# Designing a nanobody against a helix-turn-helix protein

The target is a helix-turn-helix domain protein from *Crateriforma conspicua*: MSVVTESARIGENVRVVDLEPLTVNSRKAAQLLDISPRKLQDLTAPRGPIKSVKIGRVHSYPVEHLRRYLRDLAAKTA

The starting nanobody, numbered sequentially along its chain: EVQLQESGGGLVQAGGSLRLSCAASGRTFSIAYMGWFRQAPGKEREFVAEIEWESGSTYYADSVKGRFTISRDNAKNTVYLQMNSLKPEDTAVYYCAAVQRDRLSRFYWGQGTQVTVSS

In silico complex, binder last:
Amino acid sequence: MSVVTESARIGENVRVVDLEPLTVNSRKAAQLLDISPRKLQDLTAPRGPIKSVKIGRVHSYPVEHLRRYLRDLAAKTA
Amino acid sequence: EVQLQESGGGLVQAGGSLRLSCAASGRTFSIAYMGWFRQAPGKEREFVAEIEWESGSTYYADSVKGRFTISRDNAKNTVYLQMNSLKPEDTAVYYCAAVQRDRLSRFYWGQGTQVTVSS
């Protein structure tokens, strides 16, 4: 049984059980996609299809945007 | 690691409904997403719908929004696709897919179930 504790209610990515983070940094995004950081840069908008959220000079990747890219890729490789 | 078994396909008249099921077995504790893709003859496979396992959040291809509903039963490790208002262009083999949280790029696939919508 998954339990959400009081500590998991602010915009922090607090893992309870089997929850995915809402956003990840570029290093984690590359790891989740199993690609190099350079390849991720090439795939990131406007150069490529993955939209990120930029806070200052730092890219943050909503997991939904990574999922959209992967769903599209899975469709084309059939 | 994860095996997927689809069921519920068949022949139906345009305007009709079908419900697909996909049961997951094996290492199911780490499933992050389950969903459906379809492939018509001579066409590329296309995304249909997915559900995020823990939250129940759903996502649909534009071509099926409002007509198809994805749902899950956590206790049975089963995802469902309720397909209403079916059209001949929905004719395809429907594939269940699952993704584990530790590698989002790795898809597990079922063998597919045929859905045929006649005019």

All structures and binding changes here are computed by a model, not measured.

## CDR3 and the target's Leu32 and Leu33

Round 1. Suppose D102E+L104Y enters the starting binder. What happens to binding?

Prediction: It likely improves greatly, and this design becomes the reference. In CDR3, Leu104 rests against target Leu32 and shares a backbone hydrogen bond with it. Tyr104 keeps both, reaches target Val63 and Arg67, and hydrogen-bonds to target Glu20. Binder Glu52 and Arg101 also engage Glu20, while Glu102 only grazes the target. A long ring with a polar tip plausibly suits this partly greasy, partly charged patch, though the two mutations are not tested separately.

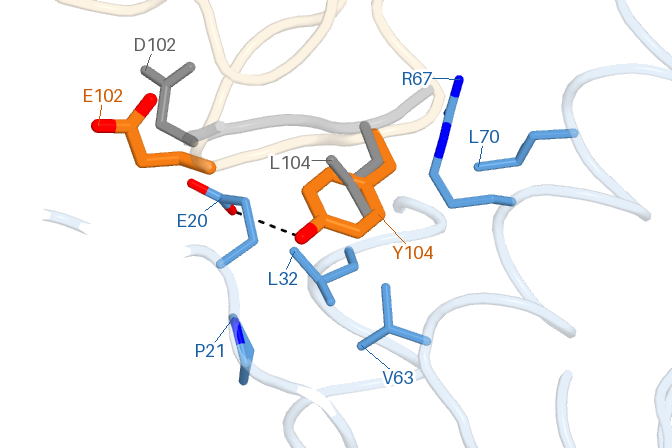
D102E+L104Y near target Glu20, Leu32, Val63 and Arg67, with old side chains gray, new ones orange and target residues blue. Dashes in these pictures mark polar contacts in a single prediction; the text goes by what most predictions agree on, which may be fewer bonds.

Round 2. Up, down or flat: binding after S55K+S105H?

Prediction: Sharply down, with no reliable placement on the target. In the reference, CDR2's Ser55 brushes target Leu19, while CDR3's Ser105 nestles against target Leu33 and hydrogen-bonds to the backbone there and at Leu32. Histidine may be too bulky for that spot, but the lysine could also be responsible.

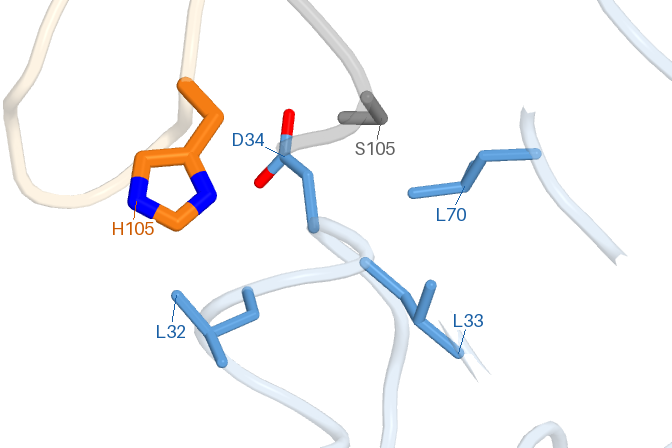
S105H overlaid on the earlier pose, near target Leu32, Leu33 and Asp34.

## Aromatic side chains around the target's Arg67

Round 3. What is the verdict on Y33H+E54R+Y59L+F107L: tighter, looser or the same?

Prediction: Much looser, and the model cannot settle on a complex. Each original residue touches the target: Tyr33 in CDR1 at Glu20 and Arg67, Glu54 and Tyr59 in CDR2 at Asp18 and Arg71, and Phe107 in CDR3 at Leu70 and Ala74. Shrinking three aromatic side chains at once may remove too much packing.

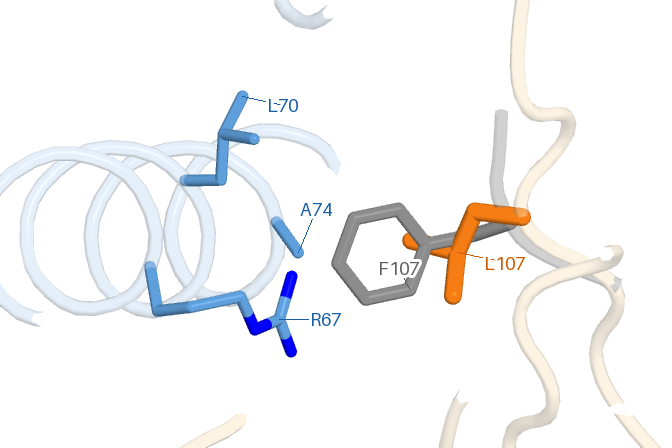
F107L placed on the earlier pose, beside target Arg67, Leu70 and Ala74.

Round 4. If the reference takes F107Y alone, how does binding respond?

Prediction: It likely improves, and the mutation is carried forward. Phe107 lies against target Leu70 and Ala74. Tyr107 keeps the Ala74 contact and trades the one with Leu70 for a hydrogen bond to target Arg67. The hydroxyl probably helps by giving that arginine a polar partner while the ring still covers the helix.

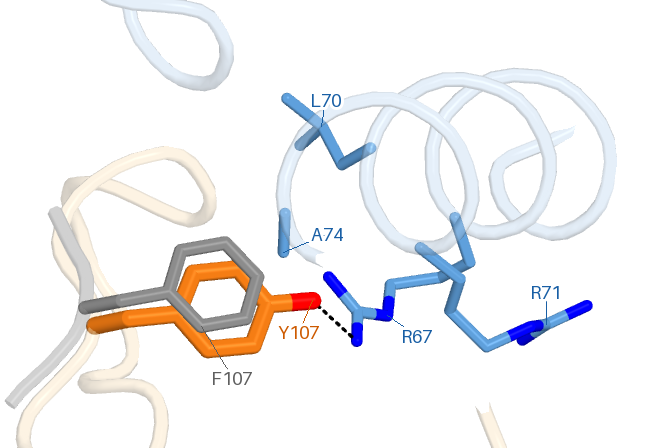
F107Y with target Arg67, Leu70, Arg71 and Ala74.

Round 5. Does A32Y+Y33W+V99K+R101M send binding up, down or nowhere?

Prediction: Far down, leaving no credible binding pose. In the reference, binder Ala32, Tyr33 and Arg101 cluster around target Glu20, with Arg101 also bonded to the target's Asp18 backbone. Larger rings may crowd this cluster, and methionine removes a positive charge from an acidic loop. Lysine could also be repelled by target Arg67, which Val99 skims.

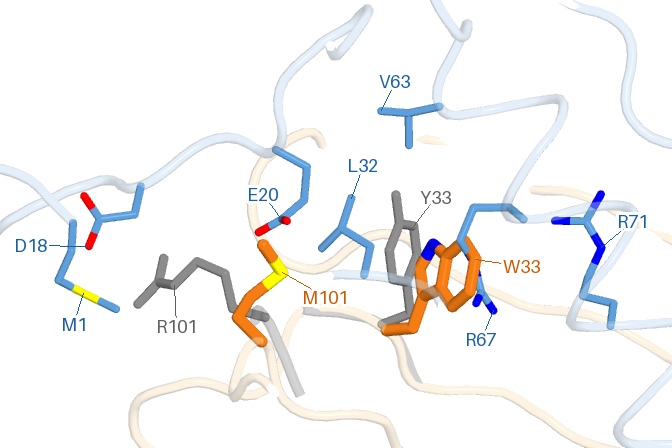
Y33W and R101M superimposed on the earlier pose, near target Asp18, Glu20 and Arg67.

Round 6. Tighter, looser or the same with V99P?

Prediction: Much looser. Pro99 sits more firmly against target Arg67 than valine does, and binder Tyr59 picks up target Glu64. However, binder Glu52 and Tyr104 stop packing against target Glu20, and Glu52 loses its hydrogen bond there. Proline restricts the backbone, so it may reshape the base of CDR3 at a cost to contacts elsewhere.

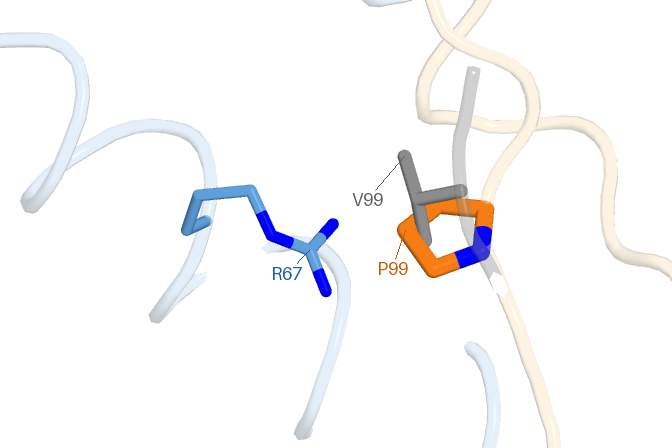
V99P next to target Arg67.

## The target's Glu20 loop and the CDR2 side

Round 7. Suppose the binder receives A32L+R101S+Y104F+Y107I. How does it fare?

Prediction: Binding probably weakens greatly, and no dependable complex emerges. Phe104 lacks the hydroxyl that bonds to target Glu20, and Ile107 lacks the one that bonds to target Arg67. Binder Ala32 and Arg101, both against Glu20, change too. Lost polar partners are a plausible cause, but no single mutation can be blamed.

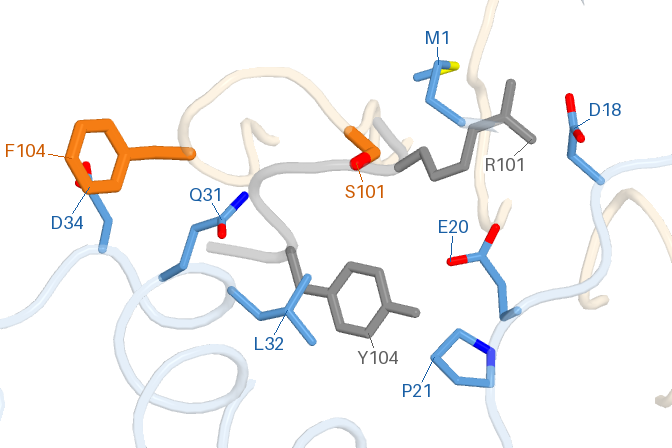
Y104F and R101S mapped onto the earlier pose, near target Asp18, Glu20 and Leu32.

Round 8. Which way does binding go after Y33F+V99T+R101Y+Y104L: up, down or flat?

Prediction: Steeply down. Leu104 retains only target Leu32 from the tyrosine's broad footprint. Phe33 keeps target Arg67 but leaves Glu20, and Tyr101 touches Glu20 but gives up Asp18. Thr99, like valine, hardly meets the target. Binder Ala32 and Glu52 also lose interactions with Glu20, suggesting a weakened hold on that loop.

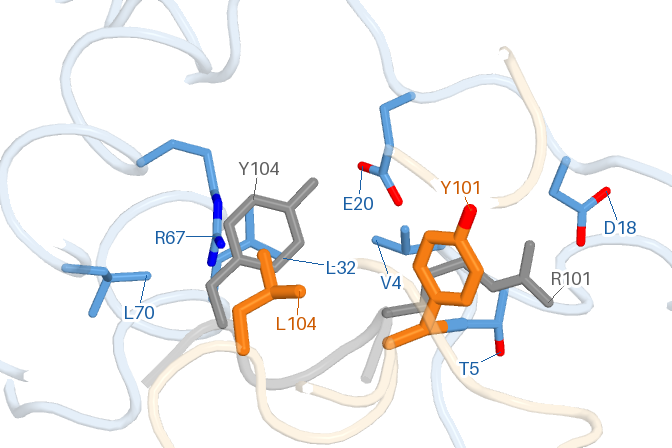
Y104L and R101Y among target Asp18, Glu20, Leu32 and Arg67.

Round 9. What is the call on E54S+Y59R+Q100D+S105A: tighter, looser or the same?

Prediction: Tighter, and all four mutations join the reference. Where Tyr59 leans on target Arg71, Arg59 forms a salt bridge with target Glu64, although it remains near Arg71's like charge. Ser54 removes an acid from beside target Asp18. Ala105 keeps the backbone bond to target Leu32 and the packing on Leu33, while position 100 makes no lasting contact before or after. Better charge matching is a reasonable explanation, though the credit belongs to the set.

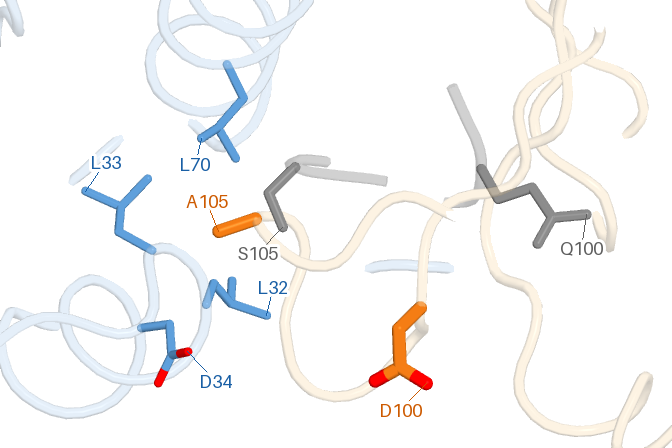
S105A and Q100D, with target Leu32, Leu33 and Asp34.

## The interface's rim and center

Round 10. What would W53V do to binding?

Prediction: Probably very little, so the reference stands. Neither tryptophan nor valine at this CDR2 position holds a contact with the target. Binder Tyr33 slips off target Glu20, apparently at little cost.

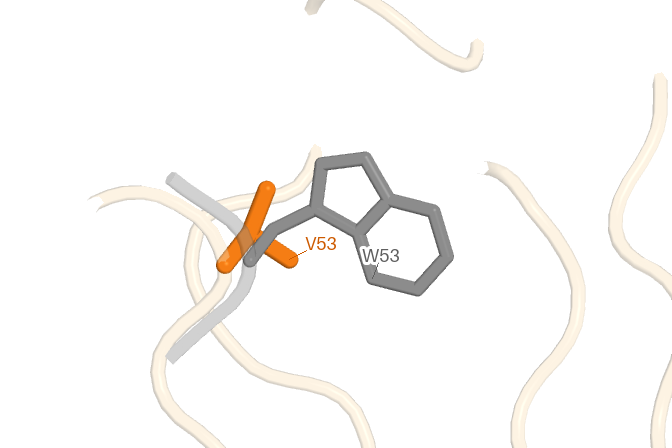
W53V, with no target residue close enough to draw.

Round 11. Is binding up, down or flat with A32S+G56A+Y104M+Y107L?

Prediction: Well down, with no convincing docked structure. Binder Gly56 has no stable contact to lose, and Ala32 touches target Glu20. Methionine and leucine keep positions 104 and 107 hydrophobic, but cannot replace the tyrosines' flat rings or their hydrogen bonds to target Glu20 and Arg67. That may explain the drop, though the four changes are entangled.

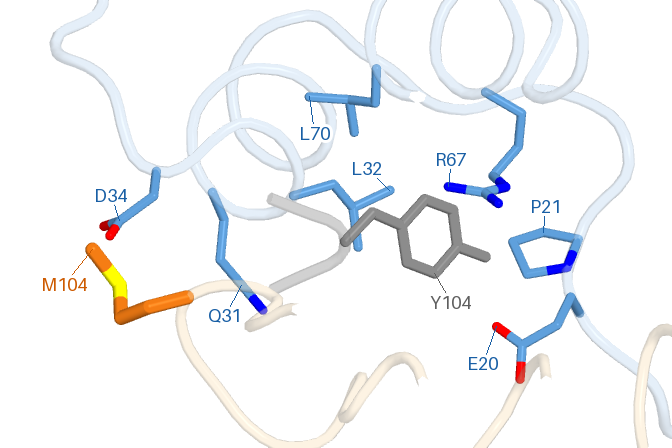
Y104M set onto the earlier pose, near target Glu20, Leu32 and Arg67.

Round 12. Does F29S leave binding tighter, looser or the same?

Prediction: About the same, and the mutation is not kept. This CDR1 position has no persistent target contact with either side chain, which probably explains why so large a size change matters so little.

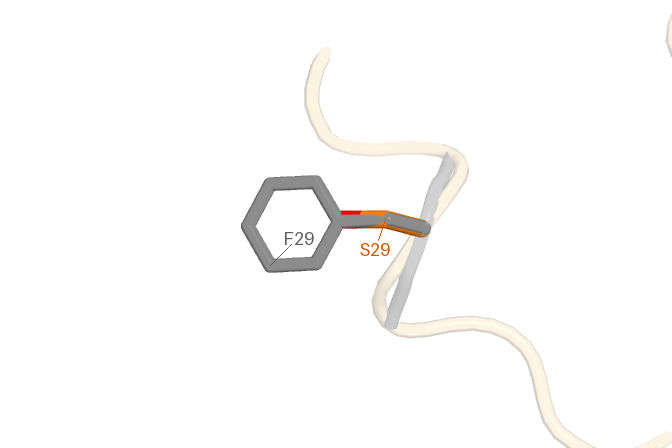
F29S with the old binder laid onto the new pose and no target residue near enough to show.

Round 13. Suppose Y33D is introduced. What becomes of binding?

Prediction: It probably weakens a great deal. Tyr33 spans target Glu20 and Arg67, whereas Asp33 offers only a salt bridge to Arg67. Binder Ala32 and Glu52 lose their packing on Glu20, and Glu102 loses a hydrogen bond to target Gln31. The new charge pair seemingly cannot repay the missing ring, and another acid near Glu20 may be unwelcome.

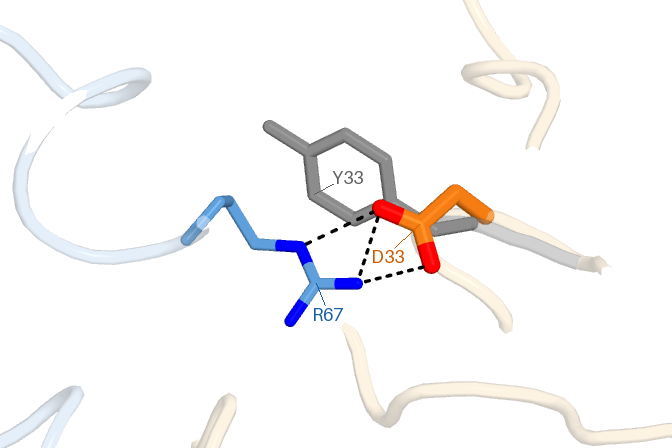
Y33D beside target Arg67, with the old binder laid onto the new pose.

Round 14. Up, down or flat for R59M+R101T+Y104H+Y107K?

Prediction: Heavily down, and the binder's position becomes uncertain. The mutations remove the arginines that form salt bridges with target Glu64 and Glu20, along with both CDR3 contact tyrosines. Lys107 would also bring a positive charge toward target Arg67. Any of these could contribute.

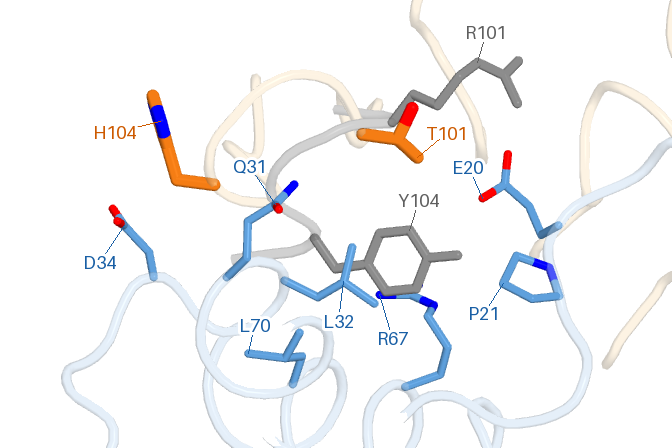
Y104H and R101T overlaid on the earlier pose, near target Glu20, Leu32 and Arg67.

Round 15. And the verdict on Y107L by itself: tighter, looser or the same?

Prediction: Far looser, without a trustworthy pose. Tyr107 bonds to target Arg67 and covers Ala74. Phenylalanine supports a complex here without any hydroxyl, so leucine's problem is probably the missing aromatic ring. This loss could also be enough to account for rounds 3 and 11, which both place leucine here.

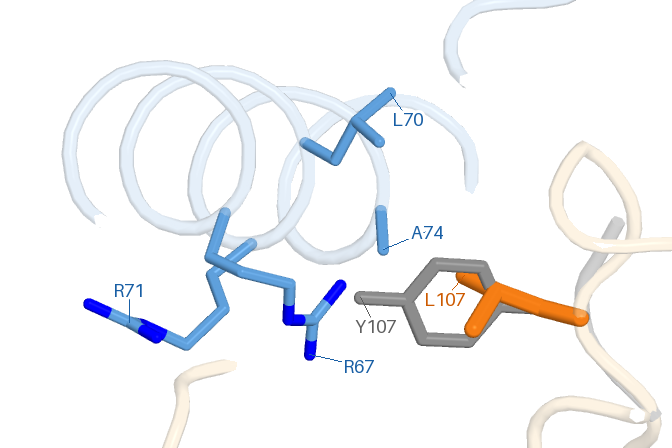
Y107L placed on the earlier pose, facing target Arg67, Leu70, Arg71 and Ala74.

Round 16. What happens to binding if F29S+W53V go in together?

Prediction: Probably little changes, and the reference stays. Neither position steadily touches the target before or after. As with W53V alone, binder Tyr33 lets go of target Glu20 without an evident penalty.

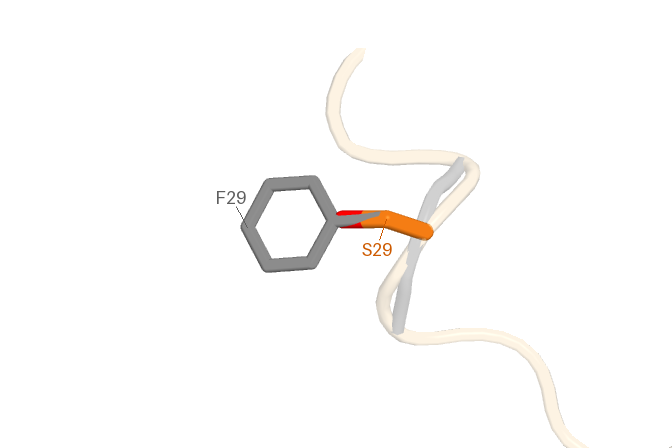
F29S from F29S+W53V, with the old binder laid onto the new pose and no target residue within drawing range.

## What this target wants from a binder

The best design is the reference from round 9, carrying E54S+Y59R+Q100D+D102E+L104Y+S105A+F107Y. Its interface is modelled with confidence, and it is predicted to bind far better than the start.

Its sequence: EVQLQESGGGLVQAGGSLRLSCAASGRTFSIAYMGWFRQAPGKEREFVAEIEWSSGSTRYADSVKGRFTISRDNAKNTVYLQMNSLKPEDTAVYYCAAVDRERYARYYWGQGTQVTVSS

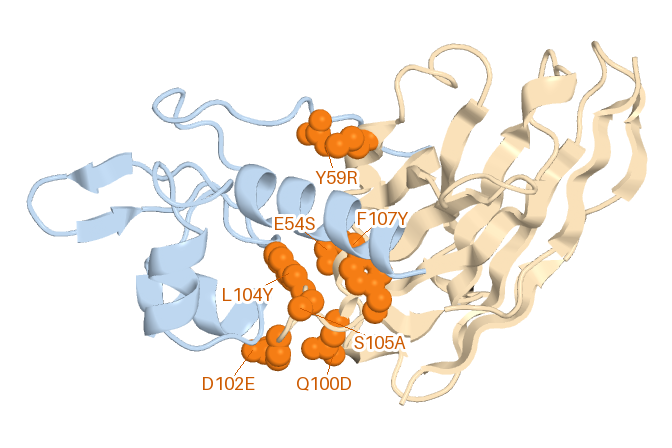
The whole final complex, with the target pale blue, the binder pale orange and side chains that differ from the start as orange spheres.

The predictions favor tyrosines at binder positions 33, 104 and 107, gathered around target Glu20 and Arg67. Single mutations support this at 33 and 107, while the case for 104 rests on combinations. A small residue at binder position 105 appears to suit target Leu33, where CDR3 also pairs with the backbone of Leu32.

Around this center, the favored design matches charges: binder Arg101 with target Glu20, Arg59 with Glu64, Glu102 with Lys28, and Glu50 with Arg67 and Arg71. The binder's framework residues Phe37, Arg45, Phe47 and Trp109 cover the target from Arg71 to Ala78, though none of them, nor Glu50, is varied here.

The predictions argue against proline at binder position 99, aspartate at 33 and leucine at 107, and more tentatively against bulk at 32 or 105. Positions 29 and 53 tolerate the smaller side chains tried, with no predicted gain. A new contact, even a salt bridge, is not expected to help if it costs the surrounding packing.